The target is a Bordetella protein annotated as an RND transporter, and the sequence used here may be just one domain of it. The site combines two loops with the strands beside them, and the binder is a 115-residue nanobody (VHH).

Target sequence: MGFSRKLGSTFAMTTAMAVVSLATPMAFAQQASASGEVRRIDPAAGTVTIKHDAIAALDLPAMTLVYQAEPKLLADIKAGDKVSFTATRKDGRYIVTAISK

Starting nanobody: EVQLVESGGGLVQTGDSLRLSCAASGSIDDLIFMAWFRQAPGKQRELVARVESDGSTKYADFAKVRFTISRDTAKQTVYLQMSSLRPEDTAVYYCAVYTQLRAYWGQGTQVTVSS

Co-folded model of the target and the binder:
């Protein structure tokens, strides 16, 4: 019953400079401002449907899209309104963060 | 949940053709369009072509002559036929599916066109 240890090559050291980096996070959501026409609003669901031209910063061509929005933002917005808005993208969903007539 | 898998990228020479494929798994509800985007190093991602839910197509100006988008609805697959490739077509090509509620993106497939 013989068991010998074999030493592997260890020349692949110094690859792991896993030093916790300084606290300089660049964590901010991509957002963009645009104009559009409100096509539908659902305050109970917190959604607003907007027809808009391309918004390149959000990878949006000209289209009509359902945006999520806090109901407070939609309080005096109606279908047919022309609006200016700010939107962001999170997890593939599009969120209006500011909207005004 | 929709997942997208692109294939067909690779290294080719100027003047060659390539066909990209993107297969979608899962149910797609309220489809607006399926599309190809591309991103060259150091540039913003840009639309190449899209096929609408009604089957109509739209192209970026640079793609109108040399690229063709098509869809096989039964397979939930979108294709991009690229012809007369040029070095400036070098990019990561992304498949995207836009529905009324959200966008889905593939991981991308690299296309490299050598001069």
């Amino acid at each position: 019953m013989g068991f010998s240890r074999k030493l592997g090559s260890t020349f692949a050291m110094t690859t792991a400079m896993a030093v916790v980096s300084l606290a300089t996070p660049m964590a901010f959501a991509q957002q963009a401002s645009a104009s559009g026409e409100v096509r539908r609003i659902d305050p109970a669901a917190g959604t607003v449907t907007i027809k808009h031209d391309a918004i390149a910063a959000l990878d949006l061509p000209a289209m009509t899209l359902v945006y999520q929005a806090e109901p407070k933002l939609l309080a005096d917005i109606k279908a047919g309104d022309k609006v200016s808005f700010t939107a962001t993208r999170k997890d593939g969903r599009y969120i209006v963060t500011a909207i005004s007539k | 949940e929709v997942q997208l898998v692109e294939s067909g990228g690779g290294l080719v020479q100027t003047g060659d053709s390539l066909r990209l494929s993107c297969a979608a798994s899962g149910s797609i509800d309220d489809l607006i369009f399926m599309a190809w985007f591309r991103q060259a190093p150091g540039k913003q991602r840009e639309l190449v072509a899209r096929v609408e839910s009604d089957g109509s197509t739209k192209y970026a100006d640079f793609a109108k002559v040399r690229f063709t988008i098509s869809r096989d609805t039964a397979k939930q697959t979108v294709y991009l036929q690229m012809s007369s490739l040029r070095p400036e077509d070098t990019a990561v090509y992304y498949c995207a599916v836009y529905t009324q509620l959200r966008a889905y993106w593939g991981q991308g497939t690299q296309v490299t066109v050598s001069s």

Residues are numbered sequentially along each chain, not by an antibody scheme. On the target, one loop runs from Asp59 to Ala62 and leads into strand residues Met63, Leu65 and Val66. The other, at Asp91 and Gly92, is flanked by strand residues Arg89, Arg93 and Tyr94.

All structures and effects on binding described here are computed predictions, not measurements. Each candidate is made from the current lead, initially the starting nanobody, and compared with it.

## Candidate 1

Q: What does Ala103→Ser do in the nanobody's CDR3?

A: Computed binding goes up sharply, and this becomes the current lead. Ala103 already forms a backbone-to-backbone hydrogen bond with target Gly92. Serine keeps it, while also touching and hydrogen-bonding to target Tyr94. The likely advantage is a polar group added with very little bulk.

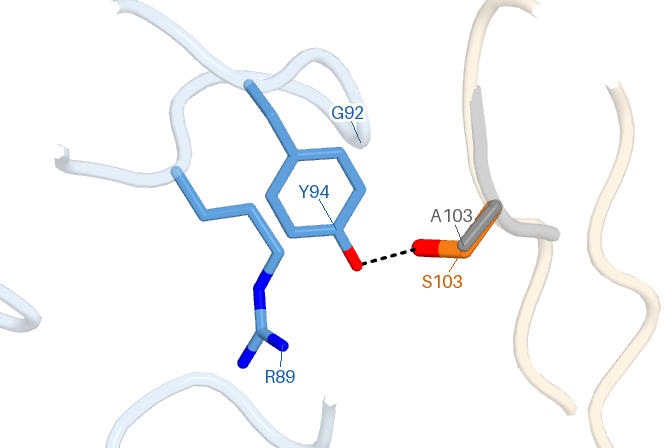
Ala103→Ser near target Arg89, Gly92 and Tyr94, with the old side chain gray, the new one orange and target residues blue. Throughout, dashed lines are the polar contacts of just the one model drawn; the text counts only contacts that most of the models share.

## Candidate 2

Q: How does Tyr98→Lys, also in CDR3, fare?

A: It is computed to be strongly unfavorable and is dropped. Tyr98 hydrogen-bonds to the backbone of target Asp59 and rests against target Leu60 and Met63. With lysine, the complex cannot be modelled reliably. A flexible, charged chain is probably a poor substitute for a ring on this nonpolar patch.

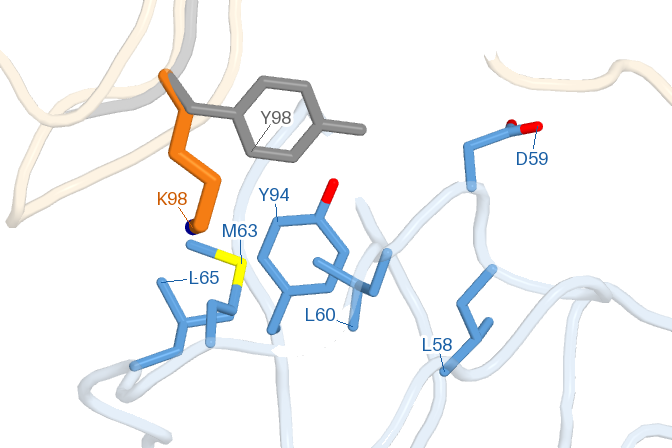
Tyr98→Lys laid onto the lead's pose, near target Asp59, Leu60 and Met63.

## Candidate 3

Q: What follows from Ser103→His?

A: Computed binding falls steeply, so serine stays. No dependable binding mode emerges to replace the one in which Ser103 bonds to target Gly92 and Tyr94. Histidine can form hydrogen bonds too, but its ring may be too large where the two backbones meet.

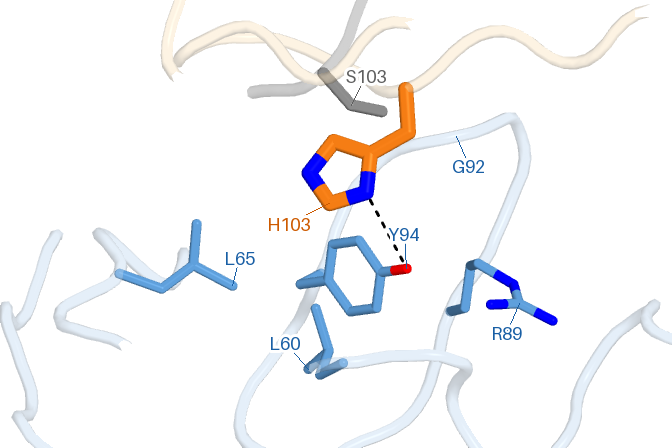
Ser103→His near target Arg89, Gly92 and Tyr94.

## Candidate 4

Q: And Ser103→Lys?

A: This mutation is computed to be very unfavorable and is discarded. The nanobody's placement becomes uncertain, so no new contacts can be described. Lysine is much longer than serine, and its positive charge could also be unwelcome near target Arg89.

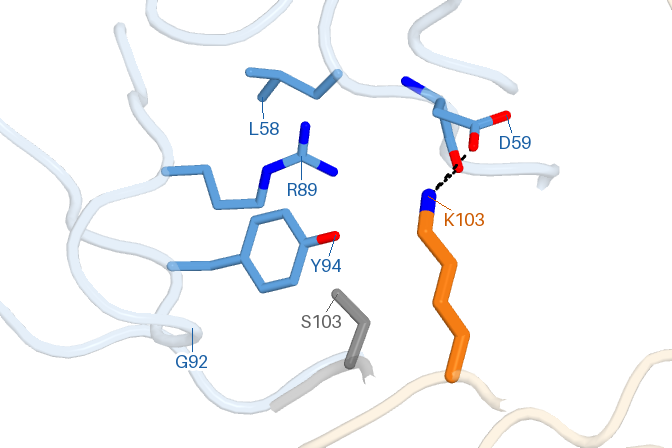
Ser103→Lys near target Arg89, Gly92 and Tyr94.

## Candidate 5

Q: What is the effect of Arg102→Tyr in CDR3?

A: Computed binding goes up, giving a new lead. Arg102 hydrogen-bonds to the backbone of target Asp91 but puts a positive charge near target Arg93. Tyrosine gives up that bond and the charge while still lying against target Gly92 and Arg93.

Elsewhere, binder Ser103 gains hydrogen bonds to target Arg89, and binder Arg45 no longer sits close to that like-charged residue. Reduced repulsion and the added bonds may contribute, though neither is shown to be decisive.

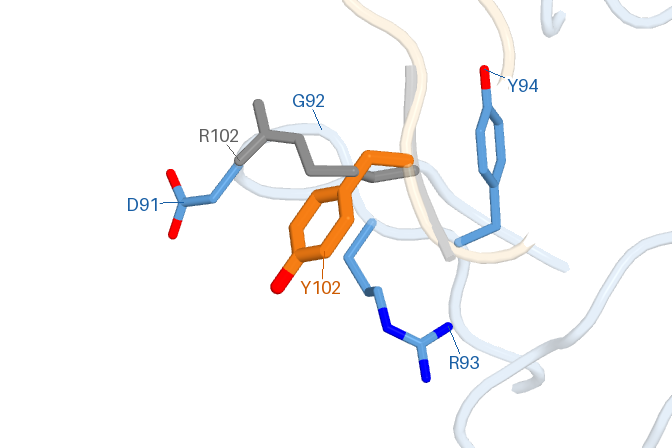
Arg102→Tyr near target Asp91, Gly92 and Arg93.

## Candidate 6

Q: With Tyr102 in the binder, how does Ser103→Lys fare?

A: Computed binding drops a long way, and the lead is unchanged. Serine now bonds to target Arg89 as well as Gly92 and Tyr94, whereas lysine yields no trustworthy complex. Removing the neighboring positive charge evidently does not make lysine acceptable here.

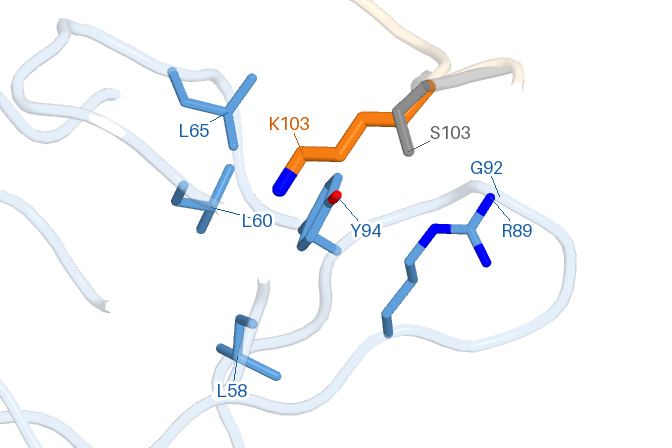
Ser103→Lys laid onto the lead's pose, near target Arg89, Gly92 and Tyr94.

## Candidate 7

Q: What happens with Arg50→Trp in CDR2?

A: The mutation is computed to be highly unfavorable and is not kept. Arg50 touches target Pro61 and hydrogen-bonds to the backbone of target Ala62, while tryptophan makes no lasting contact. Binder Leu47 reaches Pro61, but binder Gln44 and Arg45 no longer rest against target Ala56 and Asp59, respectively. The bulky ring may disturb how the framework meets this loop.

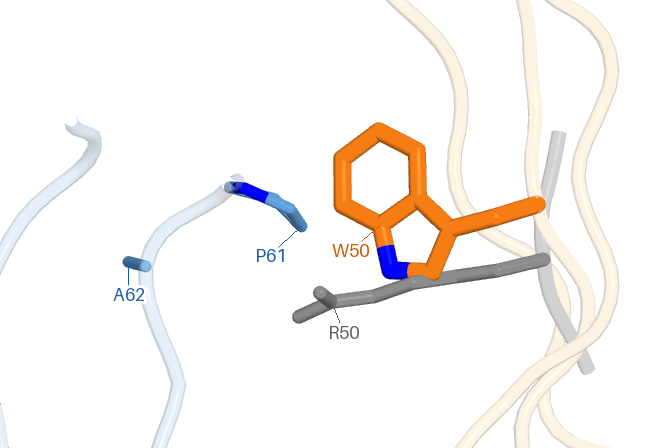
Arg50→Trp near target Pro61 and Ala62.

## Candidate 8

Q: What comes of Ser103→Tyr?

A: Computed binding goes down sharply, and serine is retained. The model finds no convincing arrangement in place of serine's bonds to target Arg89, Gly92 and Tyr94. Tyrosine also has a hydroxyl, but carries it at the far end of a large ring, suggesting that size and reach matter here.

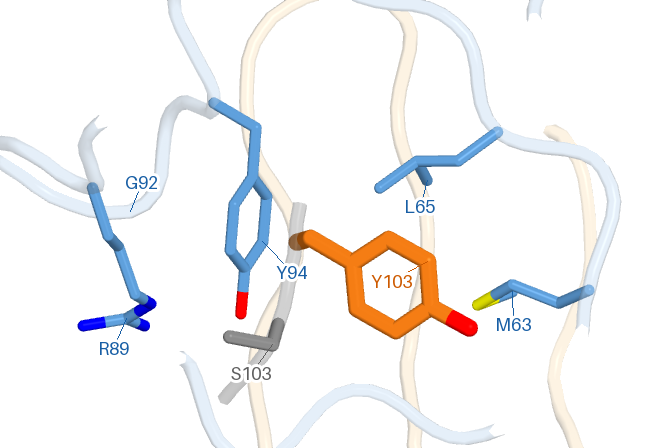
Ser103→Tyr near target Arg89, Gly92 and Tyr94.

## Candidate 9

Q: How does Arg50→Val/Leu101→Tyr, spanning CDR2 and CDR3, compare with the current lead?

A: The pair is computed to be favorable, and both mutations are carried forward. Val50 has no stable target contact, giving up arginine's hold on target Pro61 and Ala62. Tyr101 lies against target Val66 and Arg93, as leucine did. Binder Tyr98 gains contact with target Pro61 and binder Gln100 with Val66, while binder Ile32 and Gln44 ease away from target Met63 and Ala56.

Neither mutation can be credited alone. Still, arginine's contacts appear dispensable, which points to bulk or shape as tryptophan's problem at position 50.

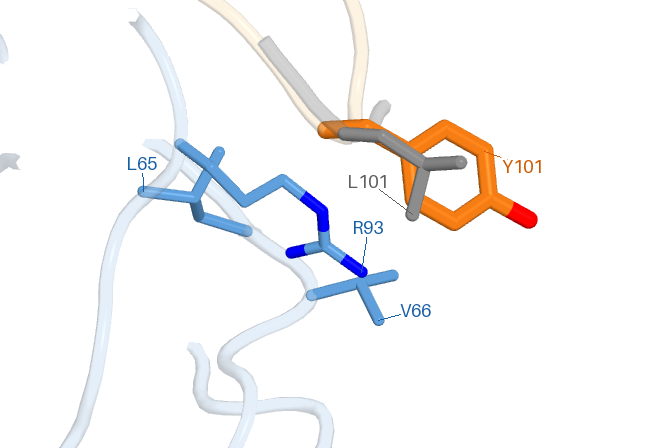
Leu101→Tyr near target Leu65, Val66 and Arg93.

## Candidate 10

Q: What does Tyr101→Val do?

A: Computed binding stays about the same, so the lead keeps tyrosine. Valine touches the same target residues, Val66 and Arg93, although binder Gln100 rests less closely against Val66. An aromatic ring seems unnecessary at position 101.

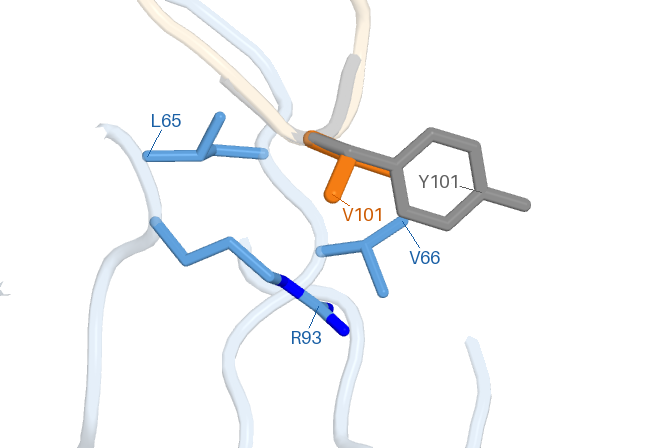
Tyr101→Val near target Leu65, Val66 and Arg93.

## Candidate 11

Q: In CDR1, what is the result of Ile32→Tyr?

A: It is computed to be roughly neutral and is not adopted. Ile32 only grazes target Met63, whereas tyrosine settles against it. Binder Leu47 and Val50 also reach target Pro61, while binder Gln100 loses some contact with target Val66. These changes may offset one another, or simply count for little.

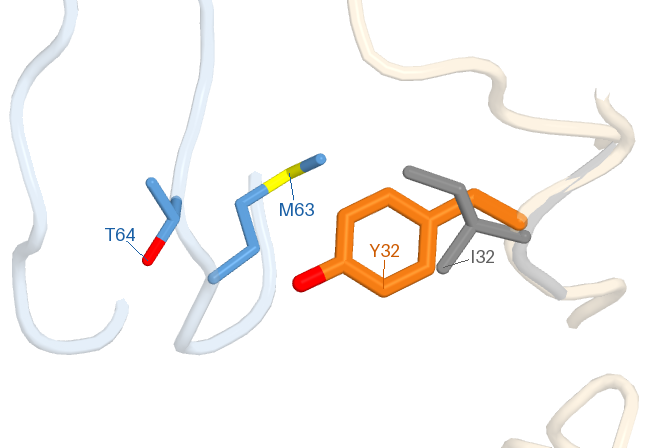
Ile32→Tyr near target Met63 and Thr64.

## Candidate 12

Q: What happens when Tyr102→Arg restores the starting residue?

A: Computed binding hardly moves, and Tyr102 stays. Arginine regains its hydrogen bond to the backbone of target Asp91, along with the like-charge approach to Arg93. Binder Ser103 loses its bonds to target Arg89, binder Arg45 again sits near Arg89, and binder Tyr101 leaves Arg93.

This largely reverses the contact changes of candidate 5 without reversing its gain. The contacts do not explain why, and tyrosine's advantage may depend on the surrounding sequence.

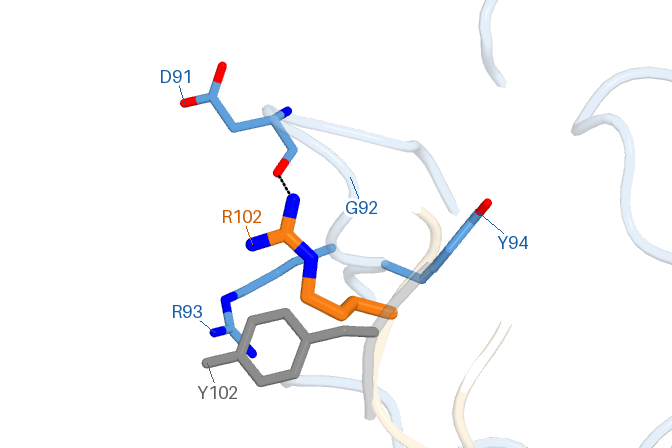
Tyr102→Arg near target Asp91, Gly92 and Arg93.

## Candidate 13

Q: How does the nanobody respond to Tyr101→Asp?

A: Computed binding is essentially unchanged, and so is the lead. Aspartate still touches target Val66 and forms a salt bridge with target Arg93, which tyrosine simply lay against. The charge pairing may only repay the lost ring contact and the cost of taking a carboxylate partly out of water.

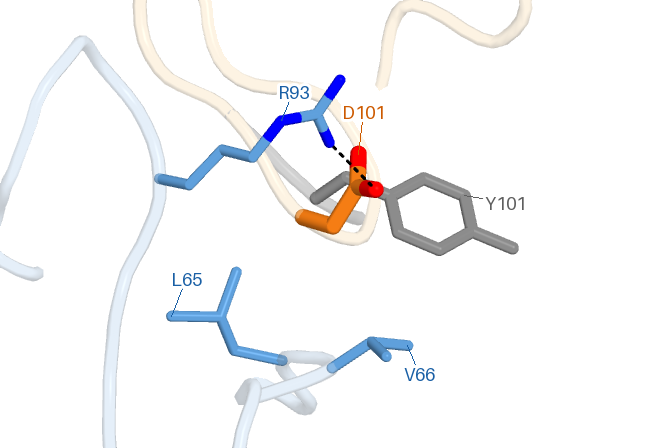
Tyr101→Asp near target Leu65, Val66 and Arg93.

## Candidate 14

Q: What is the effect of Ser103→Leu?

A: It is computed to be strongly unfavorable and is set aside. Leucine keeps the backbone bond to target Gly92 and touches target Met63, Leu65 and Tyr94, but loses the hydrogen bonds to Arg89 and Tyr94.

The whole nanobody shifts. Binder Tyr98 picks up target Leu65 and the Val66 backbone, and binder Gln44 meets target Ala54. Meanwhile, binder Phe33 leaves target Met63, and target Asp59 loses both its contact with binder Phe37 and its salt bridge with binder Arg45. Making room for leucine seems to cost more than the new contacts return.

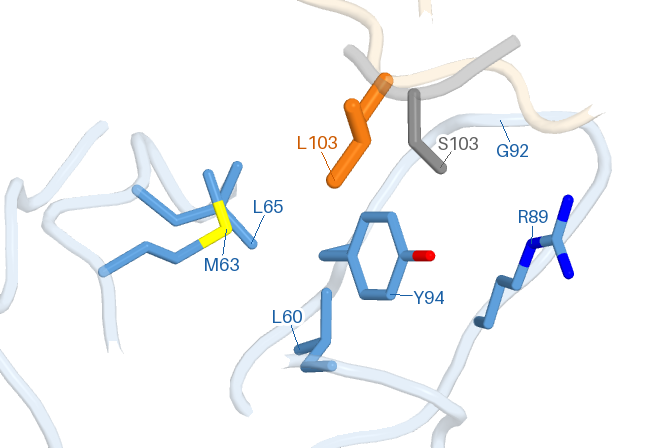
Ser103→Leu near target Met63, Leu65, Arg89, Gly92 and Tyr94.

## Candidate 15

Q: What does Tyr98→His do?

A: Computed binding falls heavily, so Tyr98 remains. Tyrosine spans target Leu60, Pro61 and Met63 while bonding to the Asp59 backbone, and the histidine variant cannot be placed with any certainty. Its smaller, more polar ring probably cannot both cover that surface and reach the backbone.

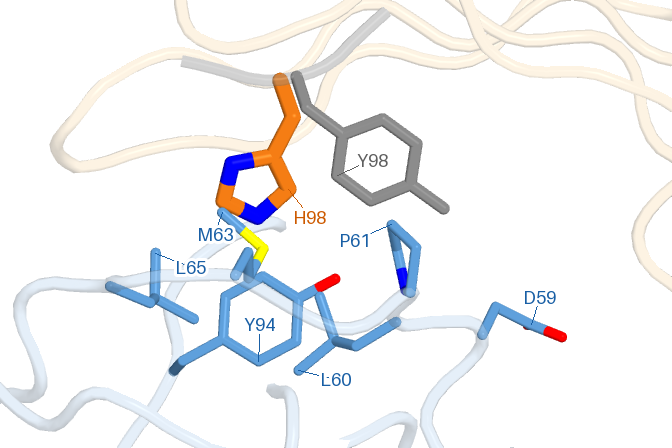
Tyr98→His near target Asp59, Leu60, Pro61 and Met63.

## Candidate 16

Q: How does Ile32→Val fare?

A: The computed effect is negligible, and isoleucine is kept. The shorter valine loses what was only a faint contact with target Met63. Since tyrosine also makes little difference, position 32 appears to contribute little.

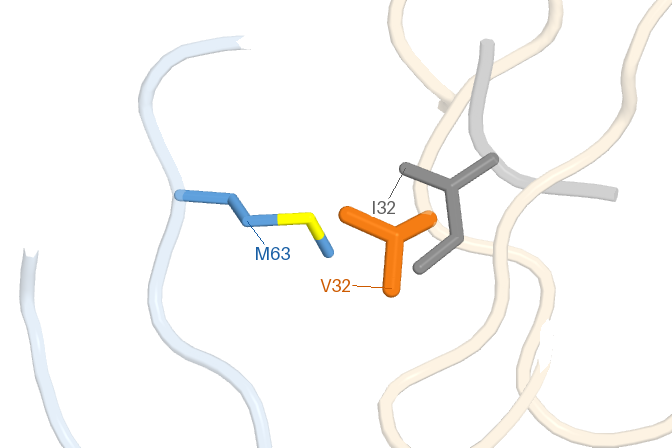
Ile32→Val near target Met63.

## Candidate 17

Q: What follows from Phe33→Leu in CDR1?

A: Computed binding rises, and this candidate takes over as the lead. Phe33 touches target Pro61 and Met63. Leucine keeps only Pro61, which binder Val50 now reaches too. The smaller side chain may let the loop nestle more comfortably. That explanation is tentative, since Val50 also reaches Pro61 in candidate 11 without a gain.

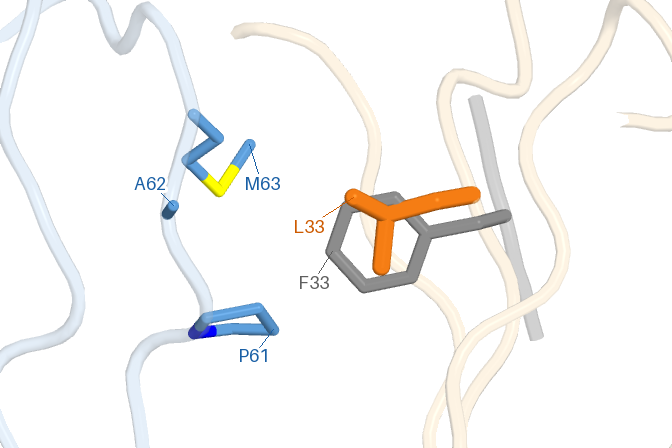
Phe33→Leu near target Pro61, Ala62 and Met63.

## Candidate 18

Q: With Leu33 in the binder, what does Ser103→Lys do?

A: Computed binding goes down steeply, and the lead stands. Serine's network with target Arg89, Gly92 and Tyr94 gives way to a complex too uncertain to interpret. Lysine behaves this way in every background tried, suggesting a local problem of size and perhaps charge.

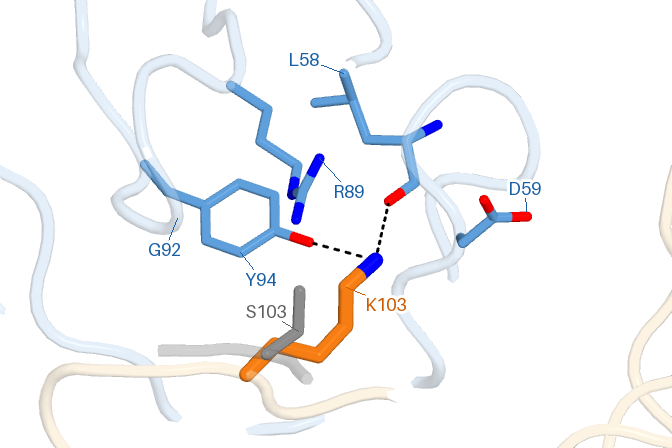
Ser103→Lys near target Arg89, Gly92 and Tyr94.

## The resulting design

The best design overall is candidate 17, carrying Phe33→Leu/Arg50→Val/Leu101→Tyr/Arg102→Tyr/Ala103→Ser. Its computed binding is far above that of the starting nanobody, and its interface is predicted with confidence.

Final sequence: EVQLVESGGGLVQTGDSLRLSCAASGSIDDLILMAWFRQAPGKQRELVAVVESDGSTKYADFAKVRFTISRDTAKQTVYLQMSSLRPEDTAVYYCAVYTQYYSYWGQGTQVTVSS

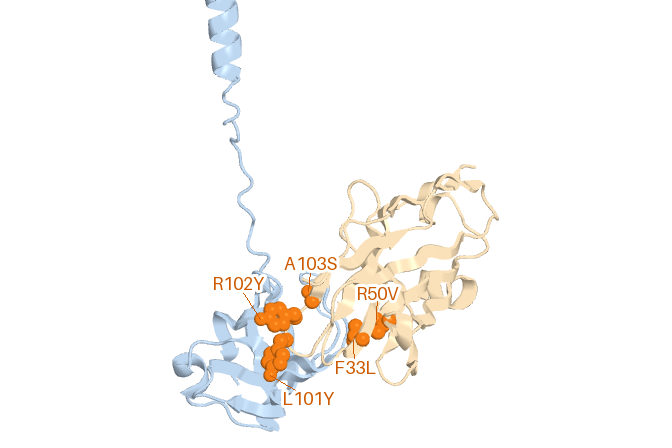
The whole final complex, with the target pale blue, the binder pale orange and side chains that differ from the start shown as orange spheres.

## What this target wants

The predictions favor a CDR3 anchored at binder positions 98 and 103. Position 98 suits tyrosine, which covers target Leu60, Pro61 and Met63 and bonds to the Asp59 backbone. Position 103 suits a small polar residue, with serine linking target Arg89, Gly92 and Tyr94.

Around target Pro61, the predictions favor modest nonpolar side chains: leucine at binder position 33 and valine at 50, though valine is tested only alongside another mutation. Binder Phe37, Arg45 and Trp105 surround target Asp59, and binder Gln100 pairs its backbone with target Val66. These are never mutated, so their importance is untested.

Other binder positions are more forgiving. Tyrosine at 102 is favored over arginine in one background and level with it in another. Position 101 accepts tyrosine, valine or aspartate, and position 32 accepts isoleucine, valine or tyrosine.

The predictions argue against lysine or histidine at 98, tryptophan at 50 and, most consistently, side chains larger than serine at 103, whether charged, aromatic or aliphatic.